Target, a bacterial putative toxin-antitoxin system toxin component of the PIN family: MKVKILQIIIDTNVLISALRSQFGTSFRLLSLIGDSRFQTNLSVALVLEYEDVSKRPALNLQLTHQEIDDVLDFLCQTASLREIFYLWRPTLRDPKDDFVLELAVESNCDYIVTFNTKDFAEAEKFGIKAIKPNELLQIIGEIK

Starting binder, a 112-residue nanobody (VHH): EVQLVESGGGLVQAGGSLRLSCVASGITIEDSRLAWYRQPPGNERDWVATIGRYYTSYADSVKGRFTVSRDNAKNTLYLQMNSLEPEDTATYYCWDITNGIWGQGTLVTVSS

Modelled complex:
Amino acid sequence: MKVKILQIIIDTNVLISALRSQFGTSFRLLSLIGDSRFQTNLSVALVLEYEDVSKRPALNLQLTHQEIDDVLDFLCQTASLREIFYLWRPTLRDPKDDFVLELAVESNCDYIVTFNTKDFAEAEKFGIKAIKPNELLQIIGEIK
Amino acid sequence: EVQLVESGGGLVQAGGSLRLSCVASGITIEDSRLAWYRQPPGNERDWVATIGRYYTSYADSVKGRFTVSRDNAKNTLYLQMNSLEPEDTATYYCWDITNGIWGQGTLVTVSS
């Protein structure tokens, strides 16, 4: 039986959780990026959100903008970068509210990794499941 | 080229059962994300069920009554419909999510 490479998207809240604490499952997931068991996927819109949110002073992440840029550069270098065509927007829900779901459909993703699983309930219609970071780690056998 | 051909529709009385088939060519059912949708007369197409690579999901209106499955040897997706109600009357379509390809549909009529 062949092991398939899981196609995933890391939602912004998981990135922020990883930047805030090295002791959680979000940090452990990000430290595994590059592992052959899964492939991350990004769009320009998601990268822009990563940058916008991670650089908000109110989050008090204790990281310089250069350190954040280094992380974002690493994420872009390791991910499959996907182009999202606007013709999807007229046939899907309002893309302003759901650009992560649009990316997931376009990239043929298996999982959206997020703490806000309820926000992605519609993903199941497309064969995509929203799961938390610990659930992904369990699926790939990294934790029990 | 990807093709999906539905069959098995027909007239059935309320409380009855029916099994729909969707025969695929140009894709391998085992590896595919596929869905059933239905379009009631005069209405928009509604989601019924999806079978993905790792799990299956159902609309609330059909949970417990409908079961989606696949037969990899026949490259065929099935929709087993039990306890049918007049509100289940619709044209049923299978959809290849990955390639954006729809079948032609099969009509199911549930009489009271």
């Amino acid at each position: 039986m062949k092991v398939k490479i899981l196609q995933i998207i890391i939602d912004t809240n998981v990135l922020i959780s990883a930047l805030r604490s090295q002791f959680g499952t979000s940090f452990r997931l990000l430290s595994l990026i590059g592992d052959s068991r899964f492939q991350t996927n990004l769009s320009v819109a998601l990268v822009l959100e990563y940058e916008d949110v991670s650089k908000r002073p109110a989050l008090n992440l204790q990281l310089t903008h250069q350190e954040i840029d280094d992380v974002l550069d690493f994420l872009c270098q390791t991910a499959s970068l996907r182009e999202i065509f606007y013709l999807w927007r007229p046939t899907l829900r309002d893309p302003k509210d759901d650009f992560v779901l649009e990316l997931a459909v376009e990239s043929n993703c298996d999982y959206i990794v997020t703490f806000n699983t309820k926000d992605f309930a519609e993903a199941e219609k497309f064969g995509i499941k929203a799961i938390k970071p610990n659930e992904l780690l369990q699926i790939i056998g990294e934790i029990k | 080229e990807v093709q999906l051909v539905e069959s098995g529709g027909g007239l059935v009385q309320a409380g009855g059962s029916l099994r729909l088939s969707c025969v695929a060519s140009g894709i391998t059912i085992e590896d595919s994300r596929l869905a059933w949708y239905r379009q009631p007369p005069g209405n928009e197409r509604d989601w019924v069920a999806t079978i993905g690579r790792y799990y299956t999901s159902y609309a609330d209106s059909v949970k417990g009554r409908f079961t989606v499955s696949r037969d990899n040897a026949k490259n065929t997706l099935y929709l087993q419909m039990n306890s049918l109600e007049p509100e289940d009357t619709a044209t049923y379509y299978c959809w290849d999510i990955t390639n954006g390809i729809w079948g032609q549909g099969t009509l199911v009529t549930v009489s009271s």

The site centred on target residues Asn108 to Asp110 and Glu124 to Lys129, with Lys4 and Leu6 alongside. In the starting complex, binder Arg33 in CDR1 bridged the two stretches, CDR2 ran from target Asp110 to Glu124, and CDR3 residues Trp95 and Ile97 rested against target Phe126. Framework Trp47 lay against the helical target residues Glu124 and Lys125. Numbering is sequential along each chain and follows no antibody scheme. No experiments stand behind these structures and outcomes; all are computed predictions.

Each trial was compared with the parent sequence, meaning the best design up to that point. Following Tyr54→Trp and Ser57→Asn in CDR2, the binder of the first trial was predicted to bind far less tightly. Tyr54 had contacted target Leu6 and Asp110, and Ser57 had contacted target Glu124. The variant could not be placed reliably. Both replacements were larger, so crowding was plausible, but neither could be singled out.

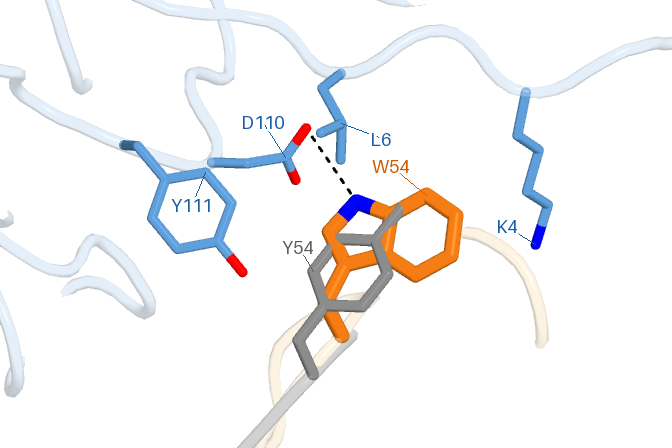
Binder Tyr54→Trp, with the old side chain in gray, the new one in orange, and target Lys4, Leu6, Asp110 and Tyr111 in blue. Dashes in these pictures mark polar contacts in a single prediction; a bond that most other predictions lack is treated as absent in the text.

In trial 2, the pair Thr50→Tyr in CDR2 and Ile97→Phe in CDR3 greatly underperformed the parent sequence in predicted binding. Thr50 had leaned on target Lys125 and hydrogen-bonded to its backbone, while Ile97 had met target Phe126. No dependable binding geometry emerged. One or both aromatic rings may have been too large to fit against this target helix.

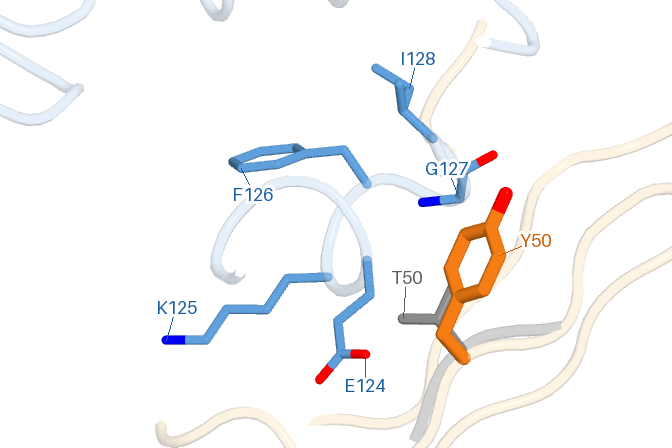
Binder Thr50→Tyr, overlaid on the parent's pose, with target Glu124 through Ile128.

When Arg33→Gly in CDR1 and Arg53→Leu in CDR2 were made in trial 3, the binder was expected to bind much worse. Arg33 had hydrogen-bonded to target Asn108 and the Phe126 backbone. Arg53 had formed a salt bridge with target Asp110, though it also lay near the like-charged target Lys4. Neither new side chain could supply those bonds, which may explain why the variant's placement was uncertain.

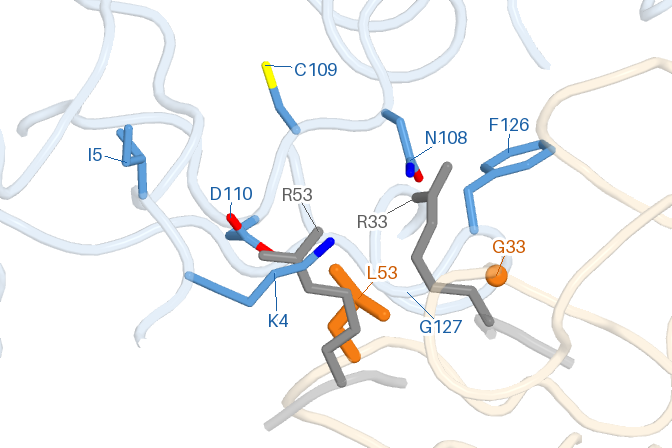
Binder Arg33→Gly and Arg53→Leu, with target residues including Lys4, Asn108, Asp110 and Phe126.

The modelled interaction between the target and the Thr50→His, Tyr55→Glu variant of trial 4 suffered severely. In CDR2, Tyr55 had covered target Gly127 to Lys129 and hydrogen-bonded to the backbone of Ile128 and Lys129. The new contacts could not be established. Glutamate probably lacked the broad surface of the ring, and histidine may have disrupted the bond from Thr50 to the target Lys125 backbone.

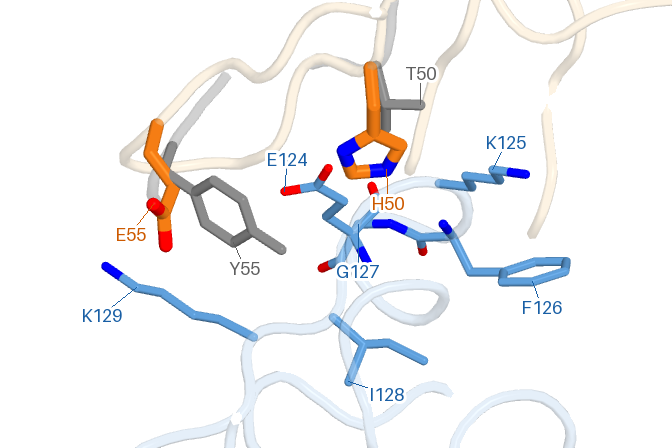
Binder Tyr55→Glu and Thr50→His, overlaid on the parent's pose, with target Glu124 through Lys129.

Following Ser57→Arg alone in trial 5, the binder was predicted to hold the target far less tightly. Serine had sat against target Glu124, so a positive charge might have seemed complementary, yet the variant had no well-defined position on the target. The long arginine side chain may have needed more room than the site allowed.

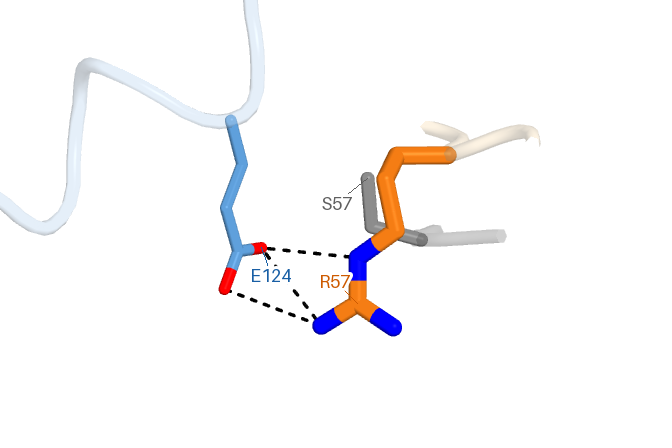
Binder Ser57→Arg, with target Glu124.

In trial 6, Arg33→Lys with Gly100→Arg outperformed the parent sequence in predicted binding, and both mutations were carried forward. Lys33 kept the hydrogen bond to target Asn108 and bonded to the target backbone at Cys109 and Gly127 instead of Phe126. A compact ammonium group suits such a cluster of oxygen acceptors. In CDR3, where glycine had made no lasting contact, Arg100 reached target Trp88 and formed a salt bridge with target Glu106. Either mutation, or both, could have produced the gain.

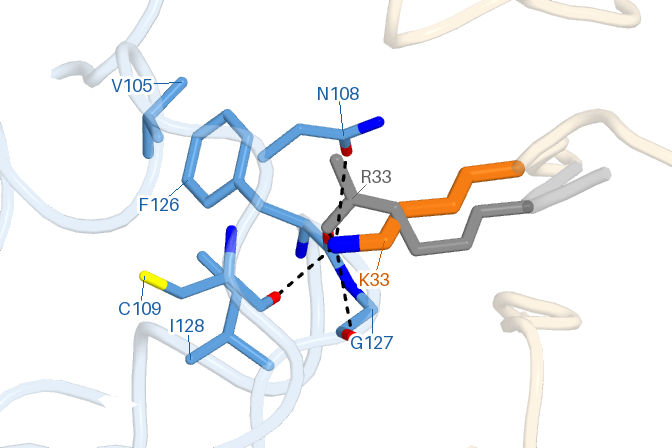
Binder Arg33→Lys, with target residues including Asn108, Cys109, Phe126 and Gly127.

With Thr50→Ile and Gly52→Tyr made in CDR2, the binder of trial 7 was expected to bind much worse. Isoleucine lacked the hydroxyl of Thr50, which had bonded to the target Lys125 backbone. Gly52 had only grazed target Gly127, and a tyrosine there may have held the chains apart. Without a trustworthy model of the complex, both explanations remained tentative.

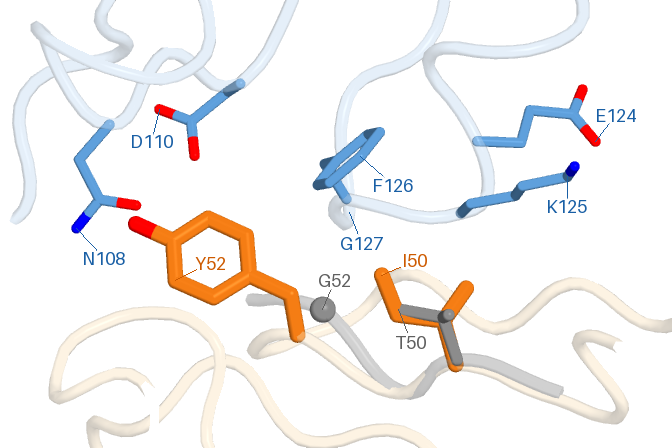
Binder Thr50→Ile and Gly52→Tyr, overlaid on the parent's pose, with target Asn108, Asp110 and Glu124 through Gly127.

In trial 8, the computed interaction between the target and the Lys33→Trp variant deteriorated sharply. Lys33 had bonded to target Asn108 and the backbone of Cys109 and Gly127, whereas the variant found no convincing fit. A rigid, uncharged indole probably could neither occupy that polar space nor satisfy its acceptors.

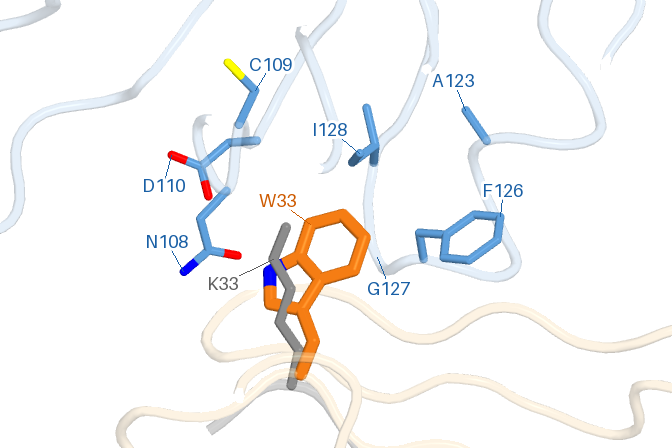
Binder Lys33→Trp, overlaid on the parent's pose, with target residues including Asn108, Cys109, Phe126 and Gly127.

Following Tyr55→Phe in trial 9, the binder was predicted to bind more tightly and became the parent sequence. The hydrogen bonds to the target backbone at Ile128 and Lys129 disappeared, but the ring stayed against both residues and also engaged target Tyr111 and Gly127. Nearby, binder Ser57 gained a hydrogen bond to target Glu124. Removing the hydroxyl apparently let the ring settle better, suggesting that packing mattered more here than polar bonding.

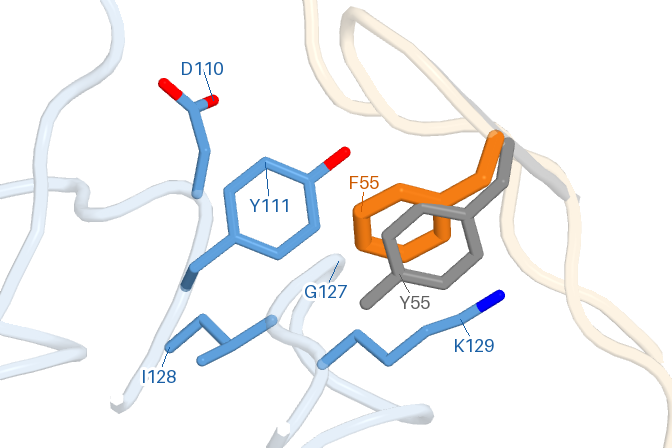
Binder Tyr55→Phe, with target Asp110, Tyr111 and Gly127 through Lys129.

The combination of Tyr54→Phe and Ile97→Val in trial 10 surpassed the parent sequence in predicted binding and replaced it. Phe54 touched target Lys4, Leu6 and Asp110 as tyrosine had, and Val97 remained against target Phe126. Binder Arg53 gained a hydrogen bond to the target Ile5 backbone, which may have helped. The contacts of the mutated residues themselves did not explain the improvement.

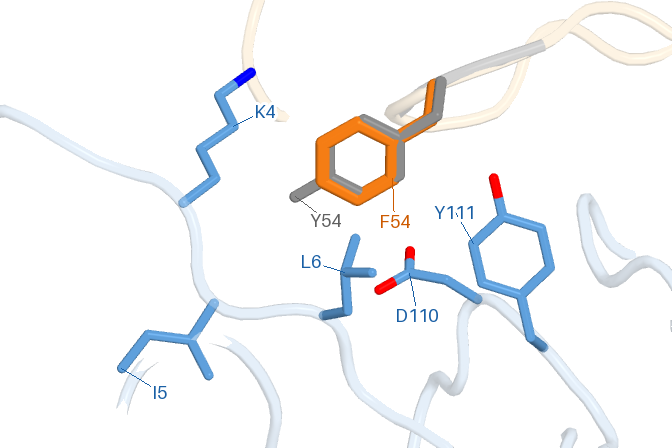
Binder Tyr54→Phe, with target Lys4, Ile5, Leu6, Asp110 and Tyr111.

When Phe55→Val and Val97→Ala were made in trial 11, the binder was expected to bind worse. Val55 still reached target Tyr111 and Lys129 but not Gly127 or Ile128, and Ala97 scarcely met target Phe126. Hydrogen bonds were also lost from binder Lys33 to the target backbone at Phe126 and Gly127, and from binder Ser57 to target Glu124. The smaller pair seemed to leave the interface underfilled.

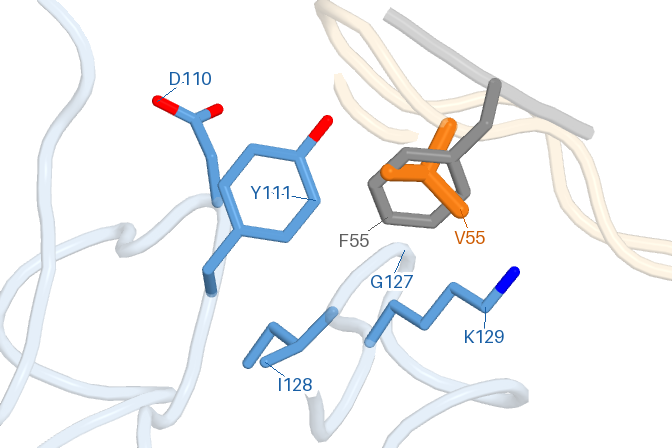
Binder Phe55→Val, with target Asp110, Tyr111 and Gly127 through Lys129.

The predicted interaction between the target and the Ser57→Lys variant of trial 12 suffered greatly. Lysine exchanged serine's hydrogen bond with target Glu124 for a salt bridge. Despite some added packing elsewhere, binder Trp47 lost contact with Glu124, and binder Lys33 and Arg53 lost their bonds to the target backbone at Phe126 and Ile5, respectively. As with arginine, the long side chain may have cost more in fit than its charge returned.

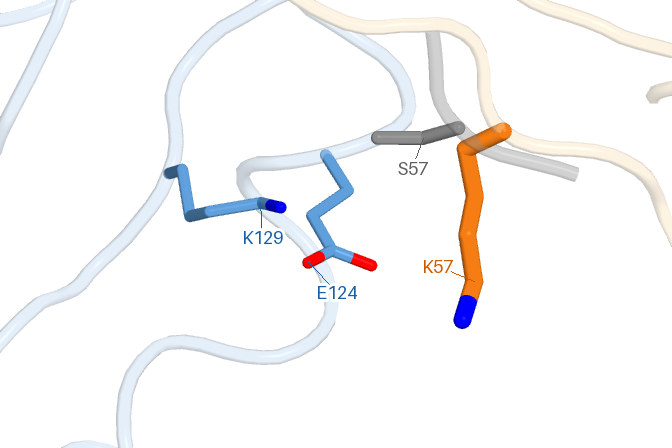
Binder Ser57→Lys, with target Glu124 and Lys129.

Following Asp31→Gly in CDR1, the binder of trial 13 was predicted to bind about as tightly as the parent sequence, which was retained. The salt bridge with target Lys4 vanished, and glycine made no persistent contact in its place. That ion pair apparently contributed little, as is common when water competes for both charges.

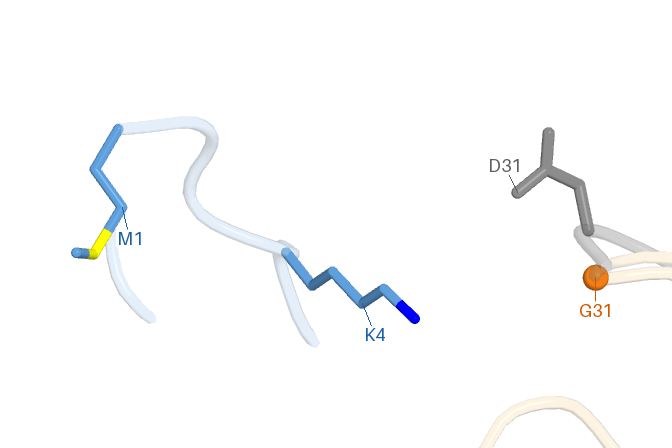
Binder Asp31→Gly, with target Met1 and Lys4.

In trial 14, Lys33→Arg with Ser57→Gly fell short of the parent sequence in computed binding. Arg33 formed a salt bridge with target Asp110 and bonded to the target backbone at Asn108 and Cys109, but no longer at Phe126 or Gly127. Gly57 lost the hydrogen bond to target Glu124, and binder Phe55 shifted from target Tyr111 toward Glu124. The new contacts seemingly did not offset the losses, although each mutation's share was unresolved.

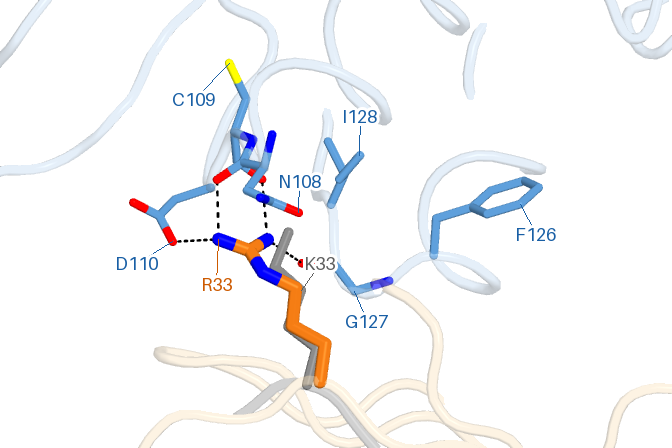
Binder Lys33→Arg, with target Asn108 through Asp110 and Phe126 through Ile128.

With Glu30→Trp in CDR1 and Ser57→Lys made in trial 15, the binder was expected to bind far worse. Glu30 had only brushed target Lys4, whereas Trp30 lay against target Lys2 and Lys4 and made a backbone hydrogen bond to the latter. Lys57 again paired with target Glu124 while binder Trp47 lost that contact. Since Ser57→Lys had been strongly unfavorable alone, the result showed only that tryptophan did not rescue it.

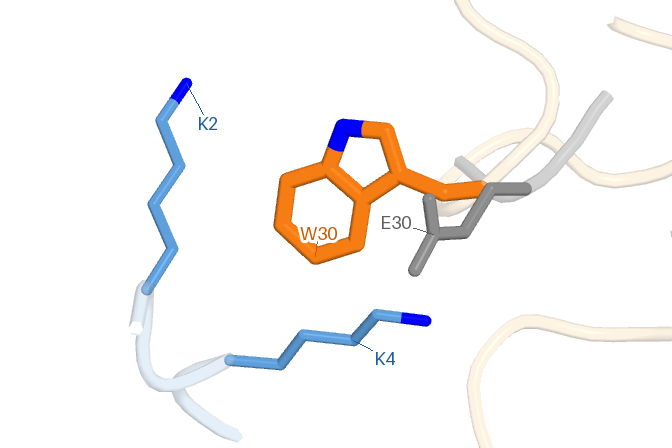
Binder Glu30→Trp, with target Lys2 and Lys4.

In trial 16, the modelled interaction between the target and the Lys33→Gln, Val97→Glu variant was greatly weakened. Neutral Gln33 kept the bonds to the target backbone at Cys109 and Gly127 but lost those to Asn108 and Phe126. Glu97 still touched target Phe126, but binder Trp95 no longer did. Both the thinner hydrogen-bond network and a carboxylate beside a nonpolar ring were plausible causes.

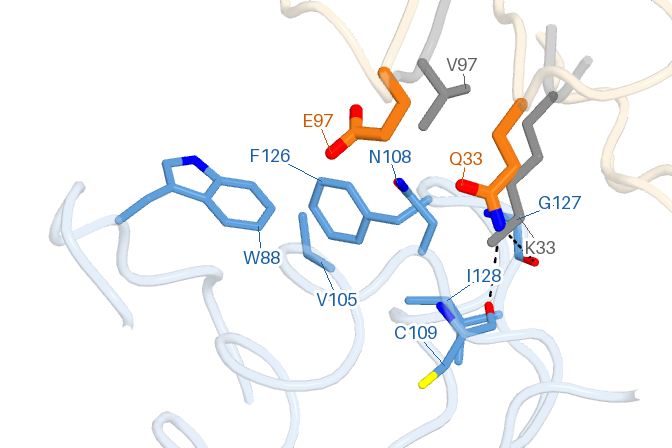
Binder Lys33→Gln and Val97→Glu, with target residues including Asn108, Cys109, Phe126 and Gly127.

Following Arg53→Pro and Phe54→Gly in trial 17, the binder was predicted to bind far less tightly. Pro53 gave up the salt bridge with target Asp110 and the bond to the Ile5 backbone, and merely skimmed target Lys4. Gly54 retained none of the ring's packing against target Lys4, Leu6 and Asp110. Adjacent proline and glycine residues may also have reshaped CDR2, consistent with binder Phe55 losing target Tyr111.

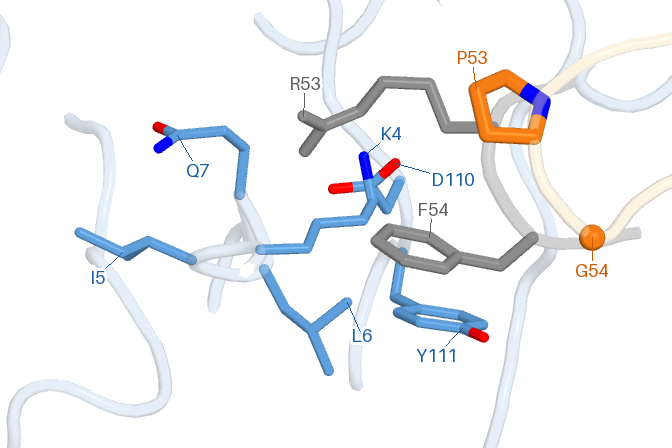
Binder Arg53→Pro and Phe54→Gly, with target Lys4 through Gln7, Asp110 and Tyr111.

The best design overall came from trial 10 and carried Arg33→Lys, Tyr54→Phe, Tyr55→Phe, Ile97→Val and Gly100→Arg. It was predicted to bind far better than the starting nanobody, and its interface was modelled with confidence.

Final binder: EVQLVESGGGLVQAGGSLRLSCVASGITIEDSKLAWYRQPPGNERDWVATIGRFFTSYADSVKGRFTVSRDNAKNTLYLQMNSLEPEDTATYYCWDVTNRIWGQGTLVTVSS

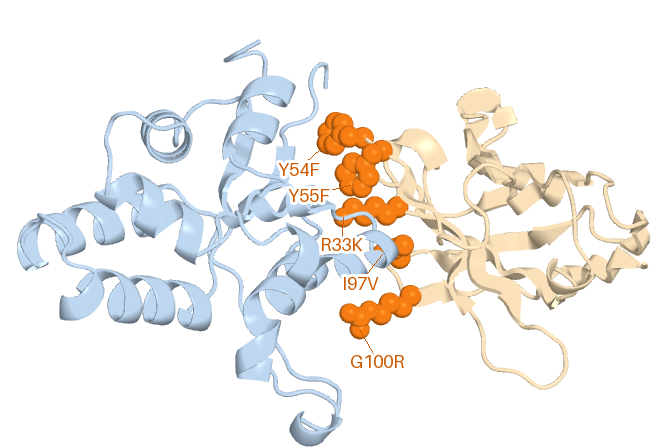
The whole final complex, with the target in pale blue, the binder in pale orange and the side chains that differ from the start as orange spheres.

Taken together, the predictions favored a polar anchor flanked by closely fitted nonpolar side chains. At binder position 33, the preferred residue was lysine, bonded to target Asn108 and the backbone of Cys109, Phe126 and Gly127. At position 55, phenylalanine spanning target Tyr111 and Gly127 to Lys129 gave the only gain traced to a single mutation. The favored design also placed an aromatic ring at 54 against target Leu6, Trp47 against target Glu124 and Lys125, and Trp95 with a medium-sized aliphatic residue at 97 against target Phe126. Small hydroxyl side chains at 50 and 57 bonded to the target helix, and arginines at 53 and 100 paired with target Asp110 and Glu106. Support for positions 50, 53, 54, 97 and 100 came from paired mutations, and the two tryptophans were never varied.

The predictions disfavored long basic side chains at binder position 57, despite the neighbouring target glutamate, and tryptophan at 33. Paired mutations also argued against adding bulk at 50 or 52, stripping side chains from 53 to 55, and placing acids at 55 or 97. Salt bridges alone were a poor guide to predicted affinity: the one at binder position 31 was dispensable, and the one introduced at 57 accompanied a large loss.